# Side-chain replacements in a nanobody against excinuclease ABC subunit C

The starting design was a nanobody (VHH) of 119 residues that had no reliably modelled position on its target, excinuclease ABC subunit C from Cytophagales. The target sequence may cover only one domain of this DNA repair protein. All structures and binding changes described here were predicted by computation, and none was observed experimentally.

Target sequence: MDTFTVYILYSPTIDKFYIGYTSNIEQRLHFHNDSDKNKIWTKRGQPWEVFFTIQGLHKSQALKIEKYIKRMKSKKHIQELPNNPKSVEELKVKFR

Starting nanobody sequence: EVQLVESGGGLVQPGGSLRLSCAASGRTFSTNSMGWFRQAPGQEREFVALIYLRVGYTDYSDSAKGRFTISRDNAKNTVYLQMNSLKPEDTGVYFCAATRFTRGYKRYWGQGTQVTVSS

Folding the sequences together gives this model.
Amino acid sequence: MDTFTVYILYSPTIDKFYIGYTSNIEQRLHFHNDSDKNKIWTKRGQPWEVFFTIQGLHKSQALKIEKYIKRMKSKKHIQELPNNPKSVEELKVKFR
Amino acid sequence: EVQLVESGGGLVQPGGSLRLSCAASGRTFSTNSMGWFRQAPGQEREFVALIYLRVGYTDYSDSAKGRFTISRDNAKNTVYLQMNSLKPEDTGVYFCAATRFTRGYKRYWGQGTQVTVSS
């Protein structure tokens, strides 16, 4: 069963969040932290740590949720996600 | 406050193995991840391995992949680092680290345990 995860990483190095989606979170985390393969701006923030995940999504659902979280543009809203499981379930329903 | 106590360091020959332990105590219920860093004399502390306690994901440095394994004991608030195929380059002080996000990012450190790999 192909399921997708929306993931949120945190970099203490640059004090920033990164939001993405993947069908293989451990492989994706390795990419963000691989100094030889990662040539994008996320390299400056290594090491990245998993902050939060939303699992069990269809691909289109994951894309829509990822886009929604990116548009929040607020550390405070992102930081609150783990403490607001009802809000997370509402997103899953909204973008079902 | 989280307290971390490492054990299992020692002197070992190249190619040998060691198993490090890190026991966490105190307010451990909000800990997001635990892992290992190491520091050789005259060098910066470097990442070795990390495990995310809620989901079980692991991450390794390039130097640790394939040789080291991080694991946890769910009942004991303890993480382990199994180190195989040890090389002289692995010599250093190994520090346990724990991370939480409850009131902003906070990292806690143990006192460290010495690992010496020499022929």

Residues were numbered sequentially along each chain, without an antibody numbering scheme. Every replacement was made in the binder, starting from the best design so far.

## Step 1: R54L, V55Q and Y105L

According to the prediction, the variant with R54L and V55Q in CDR2 and Y105L in CDR3 bound worse than the starting design. It gave up a charge and an aromatic ring and made a hydrophobic position polar. Neither design could be placed reliably on the target, so no contact explained the decline. The starting design was retained.

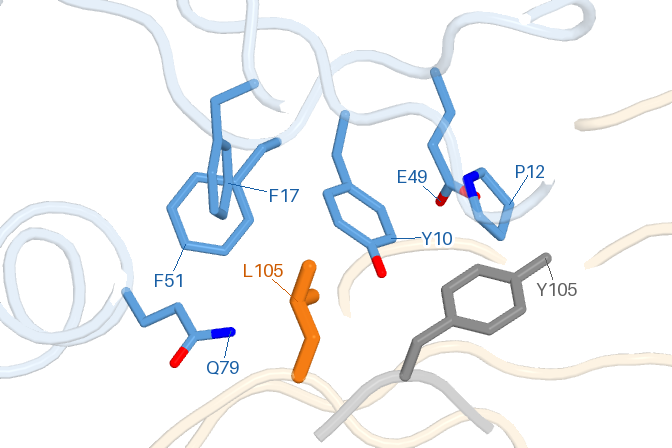
Y105L is shown with target residues including Y10, P12 and E49, with the old side chain in gray, the new one in orange and the target's residues in blue. Each close-up shows one of several predicted models, with close polar atoms joined by dashes; the text goes by what most predictions agree on, which may be fewer bonds.

## Step 2: F29S

F29S, in CDR1, registered as probably making no difference to predicted affinity. The phenylalanine had no dependable placement for comparison, and the small, polar serine made no lasting contact with the target. The replacement was not kept.

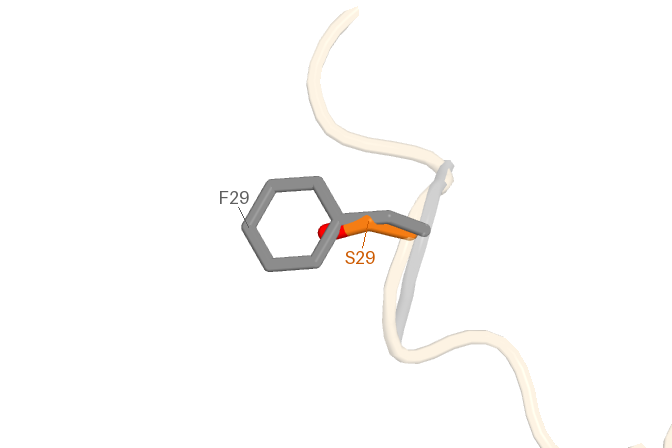
F29S is shown with the old binder laid onto the new pose and no target residue near enough to draw.

## Step 3: L53F

When L53F in CDR2 was evaluated, the binder was predicted to bind more strongly than the best design so far. The new phenylalanine had no consistent contact with the target, so direct packing did not explain the gain. The larger ring may have helped shape the loop. L53F was carried forward, and this design had a pose clear enough for its contacts to be read.

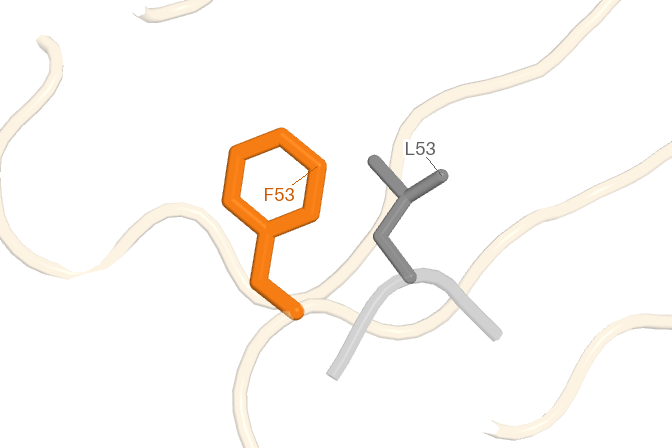
L53F is shown in close-up, with no target residue within drawing range.

## Step 4: Y57I

Y57I, also in CDR2, appeared favorable to binding in the model. The tyrosine had packed against target I25 and formed a hydrogen bond to target Q55. Isoleucine gave up that bond but lay against both I25 and E26 of the target helix, while the backbone of binder T58 gained a hydrogen bond to E26. The shorter, branched side chain probably let the loop settle closer to the helix. Y57I was kept.

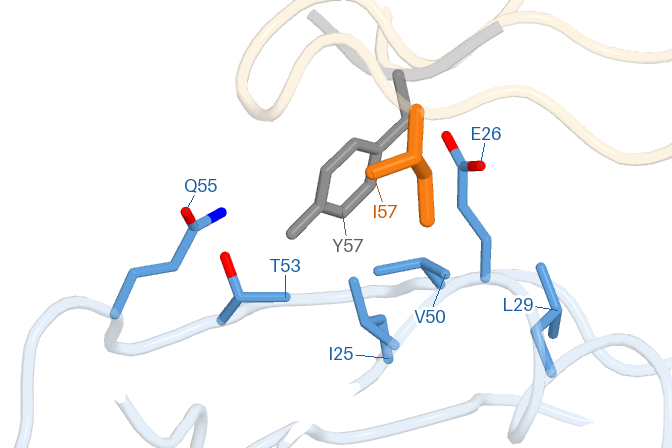
Y57I is shown with target residues including I25, E26 and Q55.

## Step 5: T58N

Built from the best design so far, the T58N variant was predicted to be neither a stronger nor a weaker binder. The threonine's backbone had bonded to target E26, whereas the asparagine only grazed that residue. This CDR2 hydrogen bond therefore seemed dispensable on its own. T58 stayed.

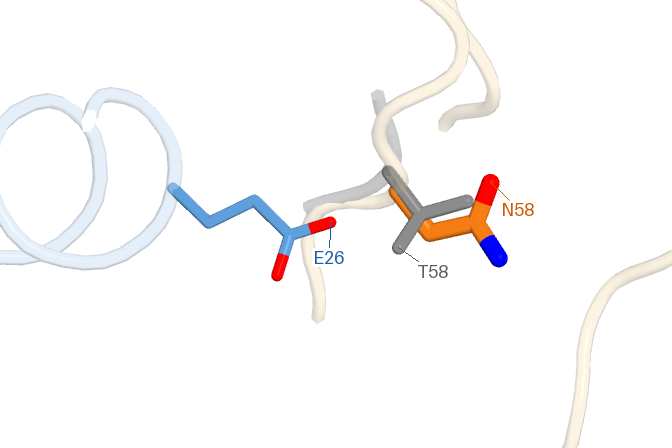
T58N is shown beside target E26.

## Step 6: V55A, F101L and Y105F

Together, V55A, F101L and Y105F severely hurt predicted binding. In CDR2, V55 had rested against target T53. In CDR3, F101 had packed against target Y10 and F51, while Y105 had lain against target Y10, P12 and E49 and hydrogen-bonded to E49.

The replacements shrank two hydrophobic side chains and removed the tyrosine hydroxyl, and the variant had no reliable pose. The loss could not be assigned to any one of them, and none was kept.

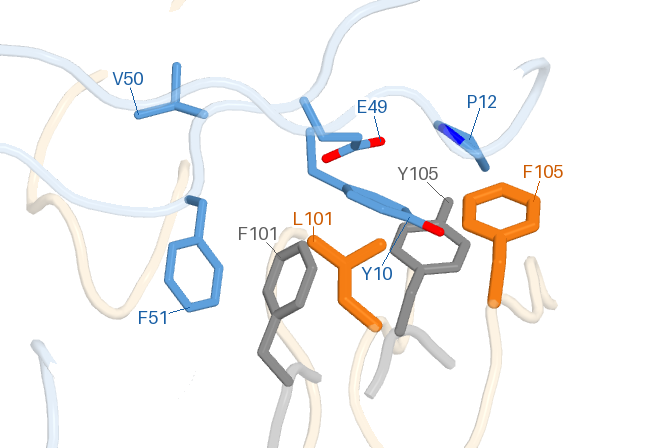
Y105F and F101L are shown with target Y10, P12, E49, V50 and F51.

## Step 7: F101R

According to the prediction, the F101R variant bound far worse than the best design so far. The phenylalanine had met the aromatic rings of target Y10 and F51, and with arginine the binder could no longer be placed with confidence. In this background, a flexible, charged side chain apparently could not stand in for the ring. F101 was retained.

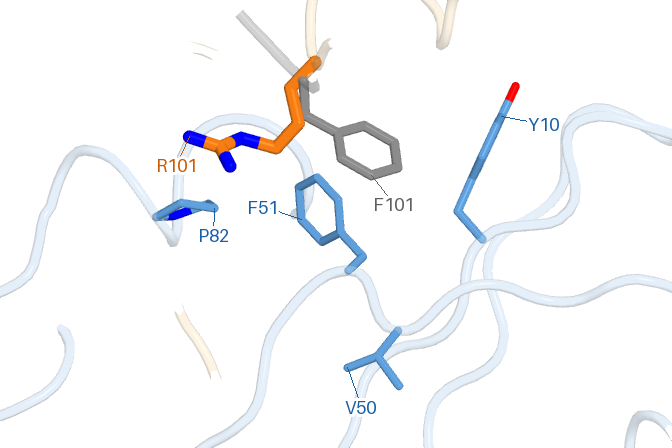
F101R is shown with target Y10, V50, F51 and P82.

## Step 8: V55Y, Y105F and R107Q

The combination of V55Y, Y105F and R107Q pointed to a large loss of predicted affinity. Target E49 had accepted a hydrogen bond from Y105 and formed a salt bridge with R107 in CDR3. Phenylalanine lacked the hydroxyl for the first, and glutamine the charge for the second.

Weaker pairing with E49 was a plausible cause, although a bulky tyrosine at binder position 55 might also have crowded target T53. No dependable pose remained to separate these explanations, and the variant was discarded.

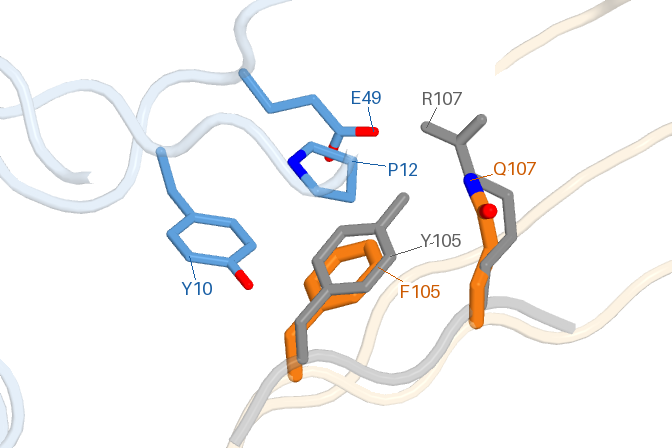
Y105F and R107Q are shown with target Y10, P12 and E49, the variant laid onto the earlier design's pose.

## Step 9: Y105R

Evaluated alone, Y105R gave a binder predicted to bind much more weakly than the best design so far, with no clear placement on the target. Arginine could in principle have paired with target E49, but it lacked the ring that had fitted against target Y10 and P12. The position seemed to need the tyrosine's shape as well as a hydrogen-bond donor. Y105 stayed.

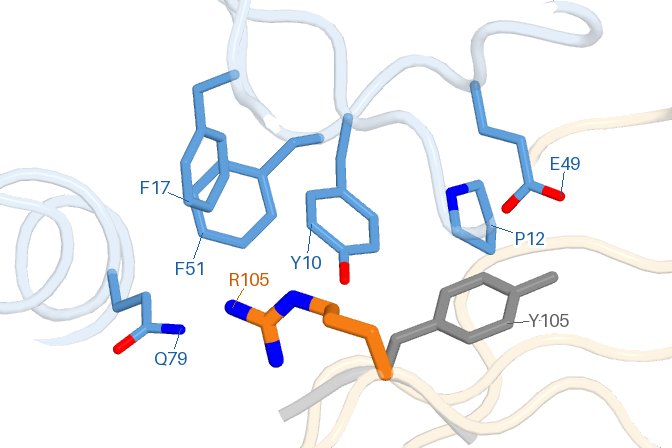
Y105R is shown with target residues including Y10, P12, E49 and F51.

## Step 10: Y52I, G56A and R107E

Placed together in the best design so far, Y52I, G56A and R107E appeared strongly unfavorable to predicted binding. Y52 in CDR2 had packed against target L29, E49 and V50 and hydrogen-bonded to the V50 backbone, a bond that an isoleucine side chain could not make. G56 had only brushed target E26. R107E put a negative charge where the salt bridge to target E49 had been.

Lost anchoring and charge repulsion could both have contributed, but the variant had no trustworthy pose in which to check. It was not kept.

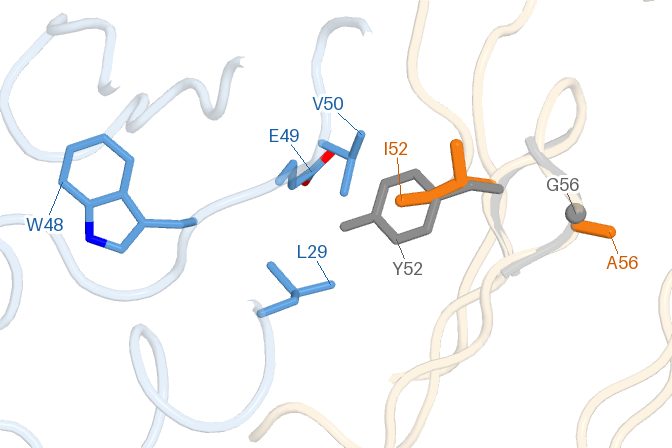
Y52I and G56A are shown with target L29, W48, E49 and V50, the variant laid onto the earlier design's pose.

## Step 11: S33T

The S33T variant was predicted to be by far the weaker binder when set against the best design so far. Both serine and threonine at this CDR1 position made only marginal contact with target E49. The differences lay elsewhere: binder N32 and Y52 lost their hydrogen bonds to the target V50 backbone, and binder D62 lost its bond to target H30. The added methyl group may have displaced neighboring residues and shifted the fit. S33 was retained.

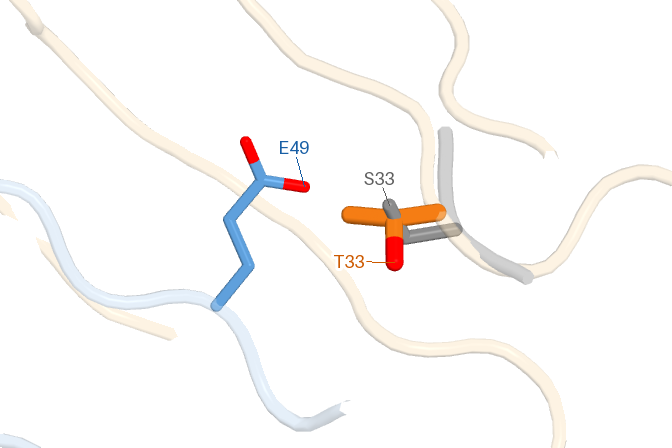
S33T is shown beside target E49.

## Step 12: L50M, V55I and F101R

The combination of L50M, V55I and F101R greatly helped predicted binding. M50 in CDR2, like the leucine before it, scarcely reached target E49. I55 kept the valine's contact with target T53 and extended to target V50. R101 gave up the packing against target Y10, but lay against target F51 and P82 and hydrogen-bonded to the F51 backbone.

The wider interface also changed. Framework residue F47 now packed against target P47, binder D59 bonded to target N33, and binder D62 exchanged its bond to target H30 for one to S35. Binder T99 lost both its packing and its hydrogen bond with target E49.

Because F101R alone had been strongly unfavorable, its effect evidently depended on one or both companions, perhaps through a small shift that brought the F51 backbone within reach. No single replacement could be credited, and all three were carried forward.

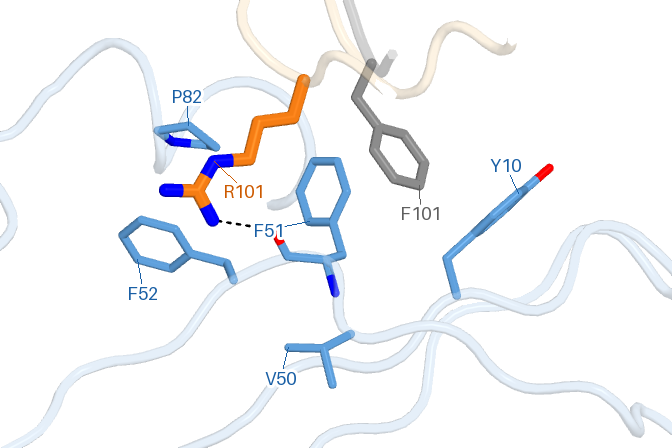
F101R is shown with target Y10, V50, F51, F52 and P82.

## Step 13: M50L, R54N and G56D

According to the prediction, the variant with M50L, R54N and G56D bound far worse than the best design so far. The restored leucine packed against target E49 more than methionine had, and N54 lightly touched target Q55, where arginine had made no stable contact. Neither glycine nor aspartate at binder position 56 held a contact.

These contacts did not explain the loss. Replacing glycine may have strained CDR2, or the shift toward negative charge may have been unwelcome near target E26 and E49. The variant was set aside.

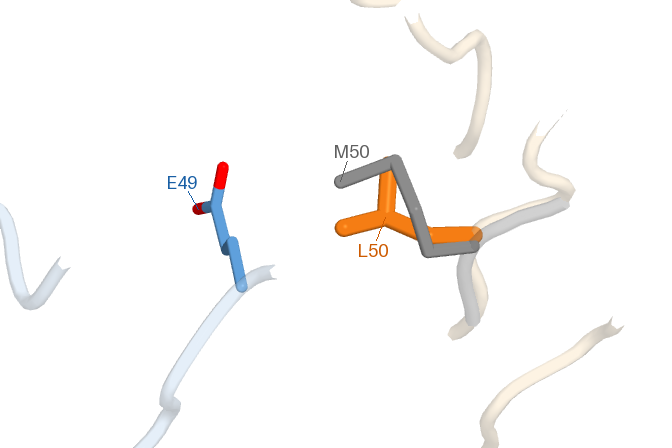
M50L is shown beside target E49.

## Step 14: R107M

R107M signalled a large drop in predicted affinity. Methionine preserved a long, flexible side chain but had no charge for the salt bridge to target E49, and the binder lost its defined pose. As a single replacement, it gave the clearest indication that this charge pair helped hold the complex together. R107 stayed.

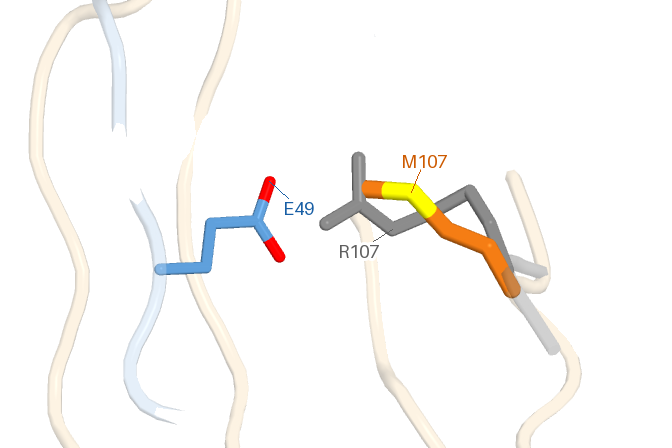
R107M is shown with target E49, the variant laid onto the earlier design's pose.

## Step 15: T58N, T102K and Y105A

On evaluation, the binder carrying T58N, T102K and Y105A was predicted to bind much more weakly than the best design so far, and its placement became uncertain. T58 and T102 had made backbone hydrogen bonds to target E26 and N83, respectively. Alanine at binder position 105 removed both the ring that met target Y10 and P12 and the hydroxyl that bonded to target E49.

The earlier single replacements at positions 58 and 105 made Y105A the likeliest cause, though a contribution from T102K could not be excluded. None was kept.

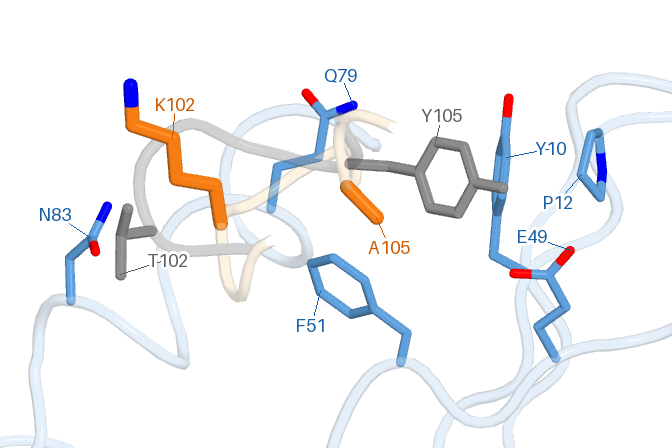
Y105A and T102K are shown with target residues including Y10, P12, E49 and N83, the variant laid onto the earlier design's pose.

## Step 16: Y52T

Y52T appeared highly unfavorable to binding in the model and left no reliable pose. The tyrosine had spanned target L29 in the helix and E49 and V50 in the strand, while bonding to the V50 backbone. Threonine also carried a hydroxyl, but was presumably too short to make that bond or fill the same space. Y52 was retained.

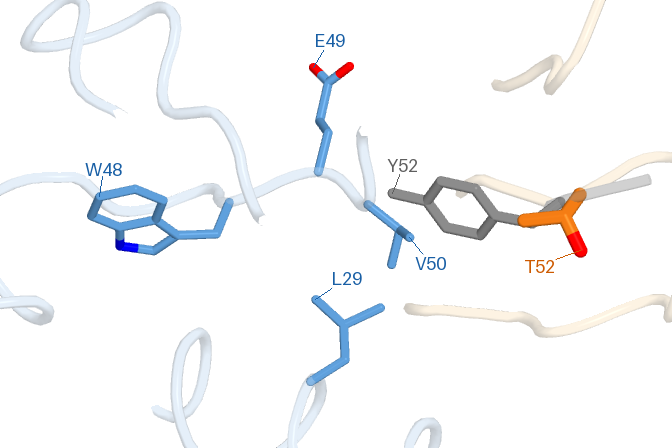
Y52T is shown with target L29, W48, E49 and V50, the variant laid onto the earlier design's pose.

## Step 17: R54S

Derived from the best design so far, the R54S variant was expected to bind about equally well. Neither arginine nor serine held a persistent contact with the target, which suggested that the position lay outside the working interface. Binder N32 lost its hydrogen bond to the target V50 backbone without evident cost. The replacement was not adopted.

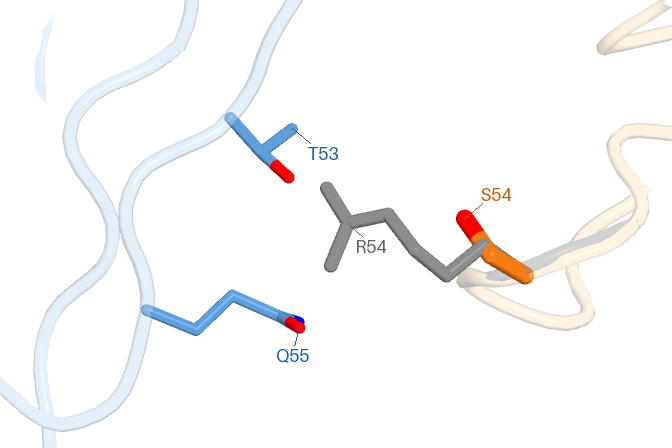
R54S is shown with target T53 and Q55.

## Step 18: T102A

The T102A replacement in CDR3 was neutral for predicted binding. The backbone hydrogen bond to target N83 gave way to a faint contact, and binder N32 again lost its bond to the target V50 backbone. Neither bond seemed essential. T102 remained.

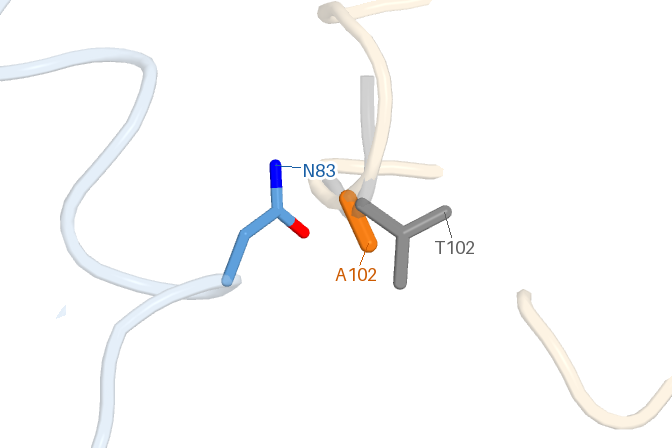
T102A is shown beside target N83.

## The design with L50M, L53F, V55I, Y57I and F101R

The best design overall was the one made in step 12. It carried five replacements, had a confidently modelled interface and was predicted to bind far better than the starting design.

Final nanobody sequence: EVQLVESGGGLVQPGGSLRLSCAASGRTFSTNSMGWFRQAPGQEREFVAMIYFRIGITDYSDSAKGRFTISRDNAKNTVYLQMNSLKPEDTGVYFCAATRRTRGYKRYWGQGTQVTVSS

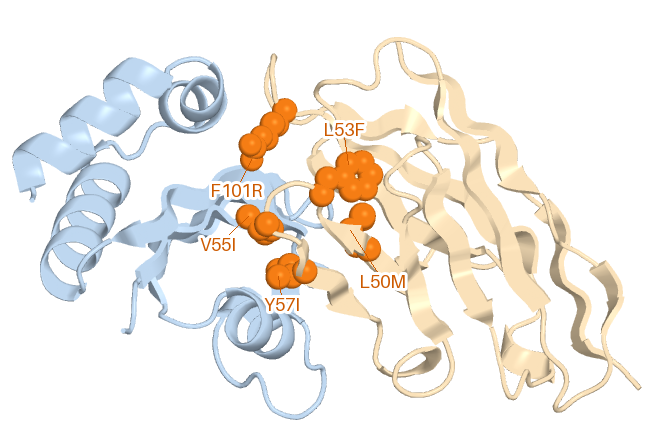
The whole final complex is shown with the target in pale blue, the binder in pale orange and the side chains that differ from the start as orange spheres.

## What the target wanted from a binder

The predictions favored a binder that gripped the target strand around E49, V50 and F51. Three binder residues appeared to carry this interface: a tyrosine at 52 that reached from target L29 to the V50 backbone, a tyrosine at 105 that combined packing on target Y10 and P12 with a hydrogen bond to E49, and a positively charged arginine at 107 that paired with E49.

Around this core, the predictions favored branched hydrophobic side chains in CDR2, with I57 against target I25 and E26 and, as part of a combination, I55 against target V50 and T53. Arginine at binder position 101 suited the target F51 backbone and P82 only in the design that also carried M50 and I55; without them, phenylalanine was preferred. Binder F53 helped without a steady contact. Binder F47, D59 and D62 extended the interface but were never varied, and D62 lay close to the like charge of target D34.

Binder positions 29, 54, 58 and 102 each tolerated the one replacement tried there alone. The predictions argued against replacing either anchoring tyrosine, removing the positive charge at 107 or adding even a methyl group at binder S33. More tentatively, they favored keeping binder G56, which was replaced only in combinations that fared far worse.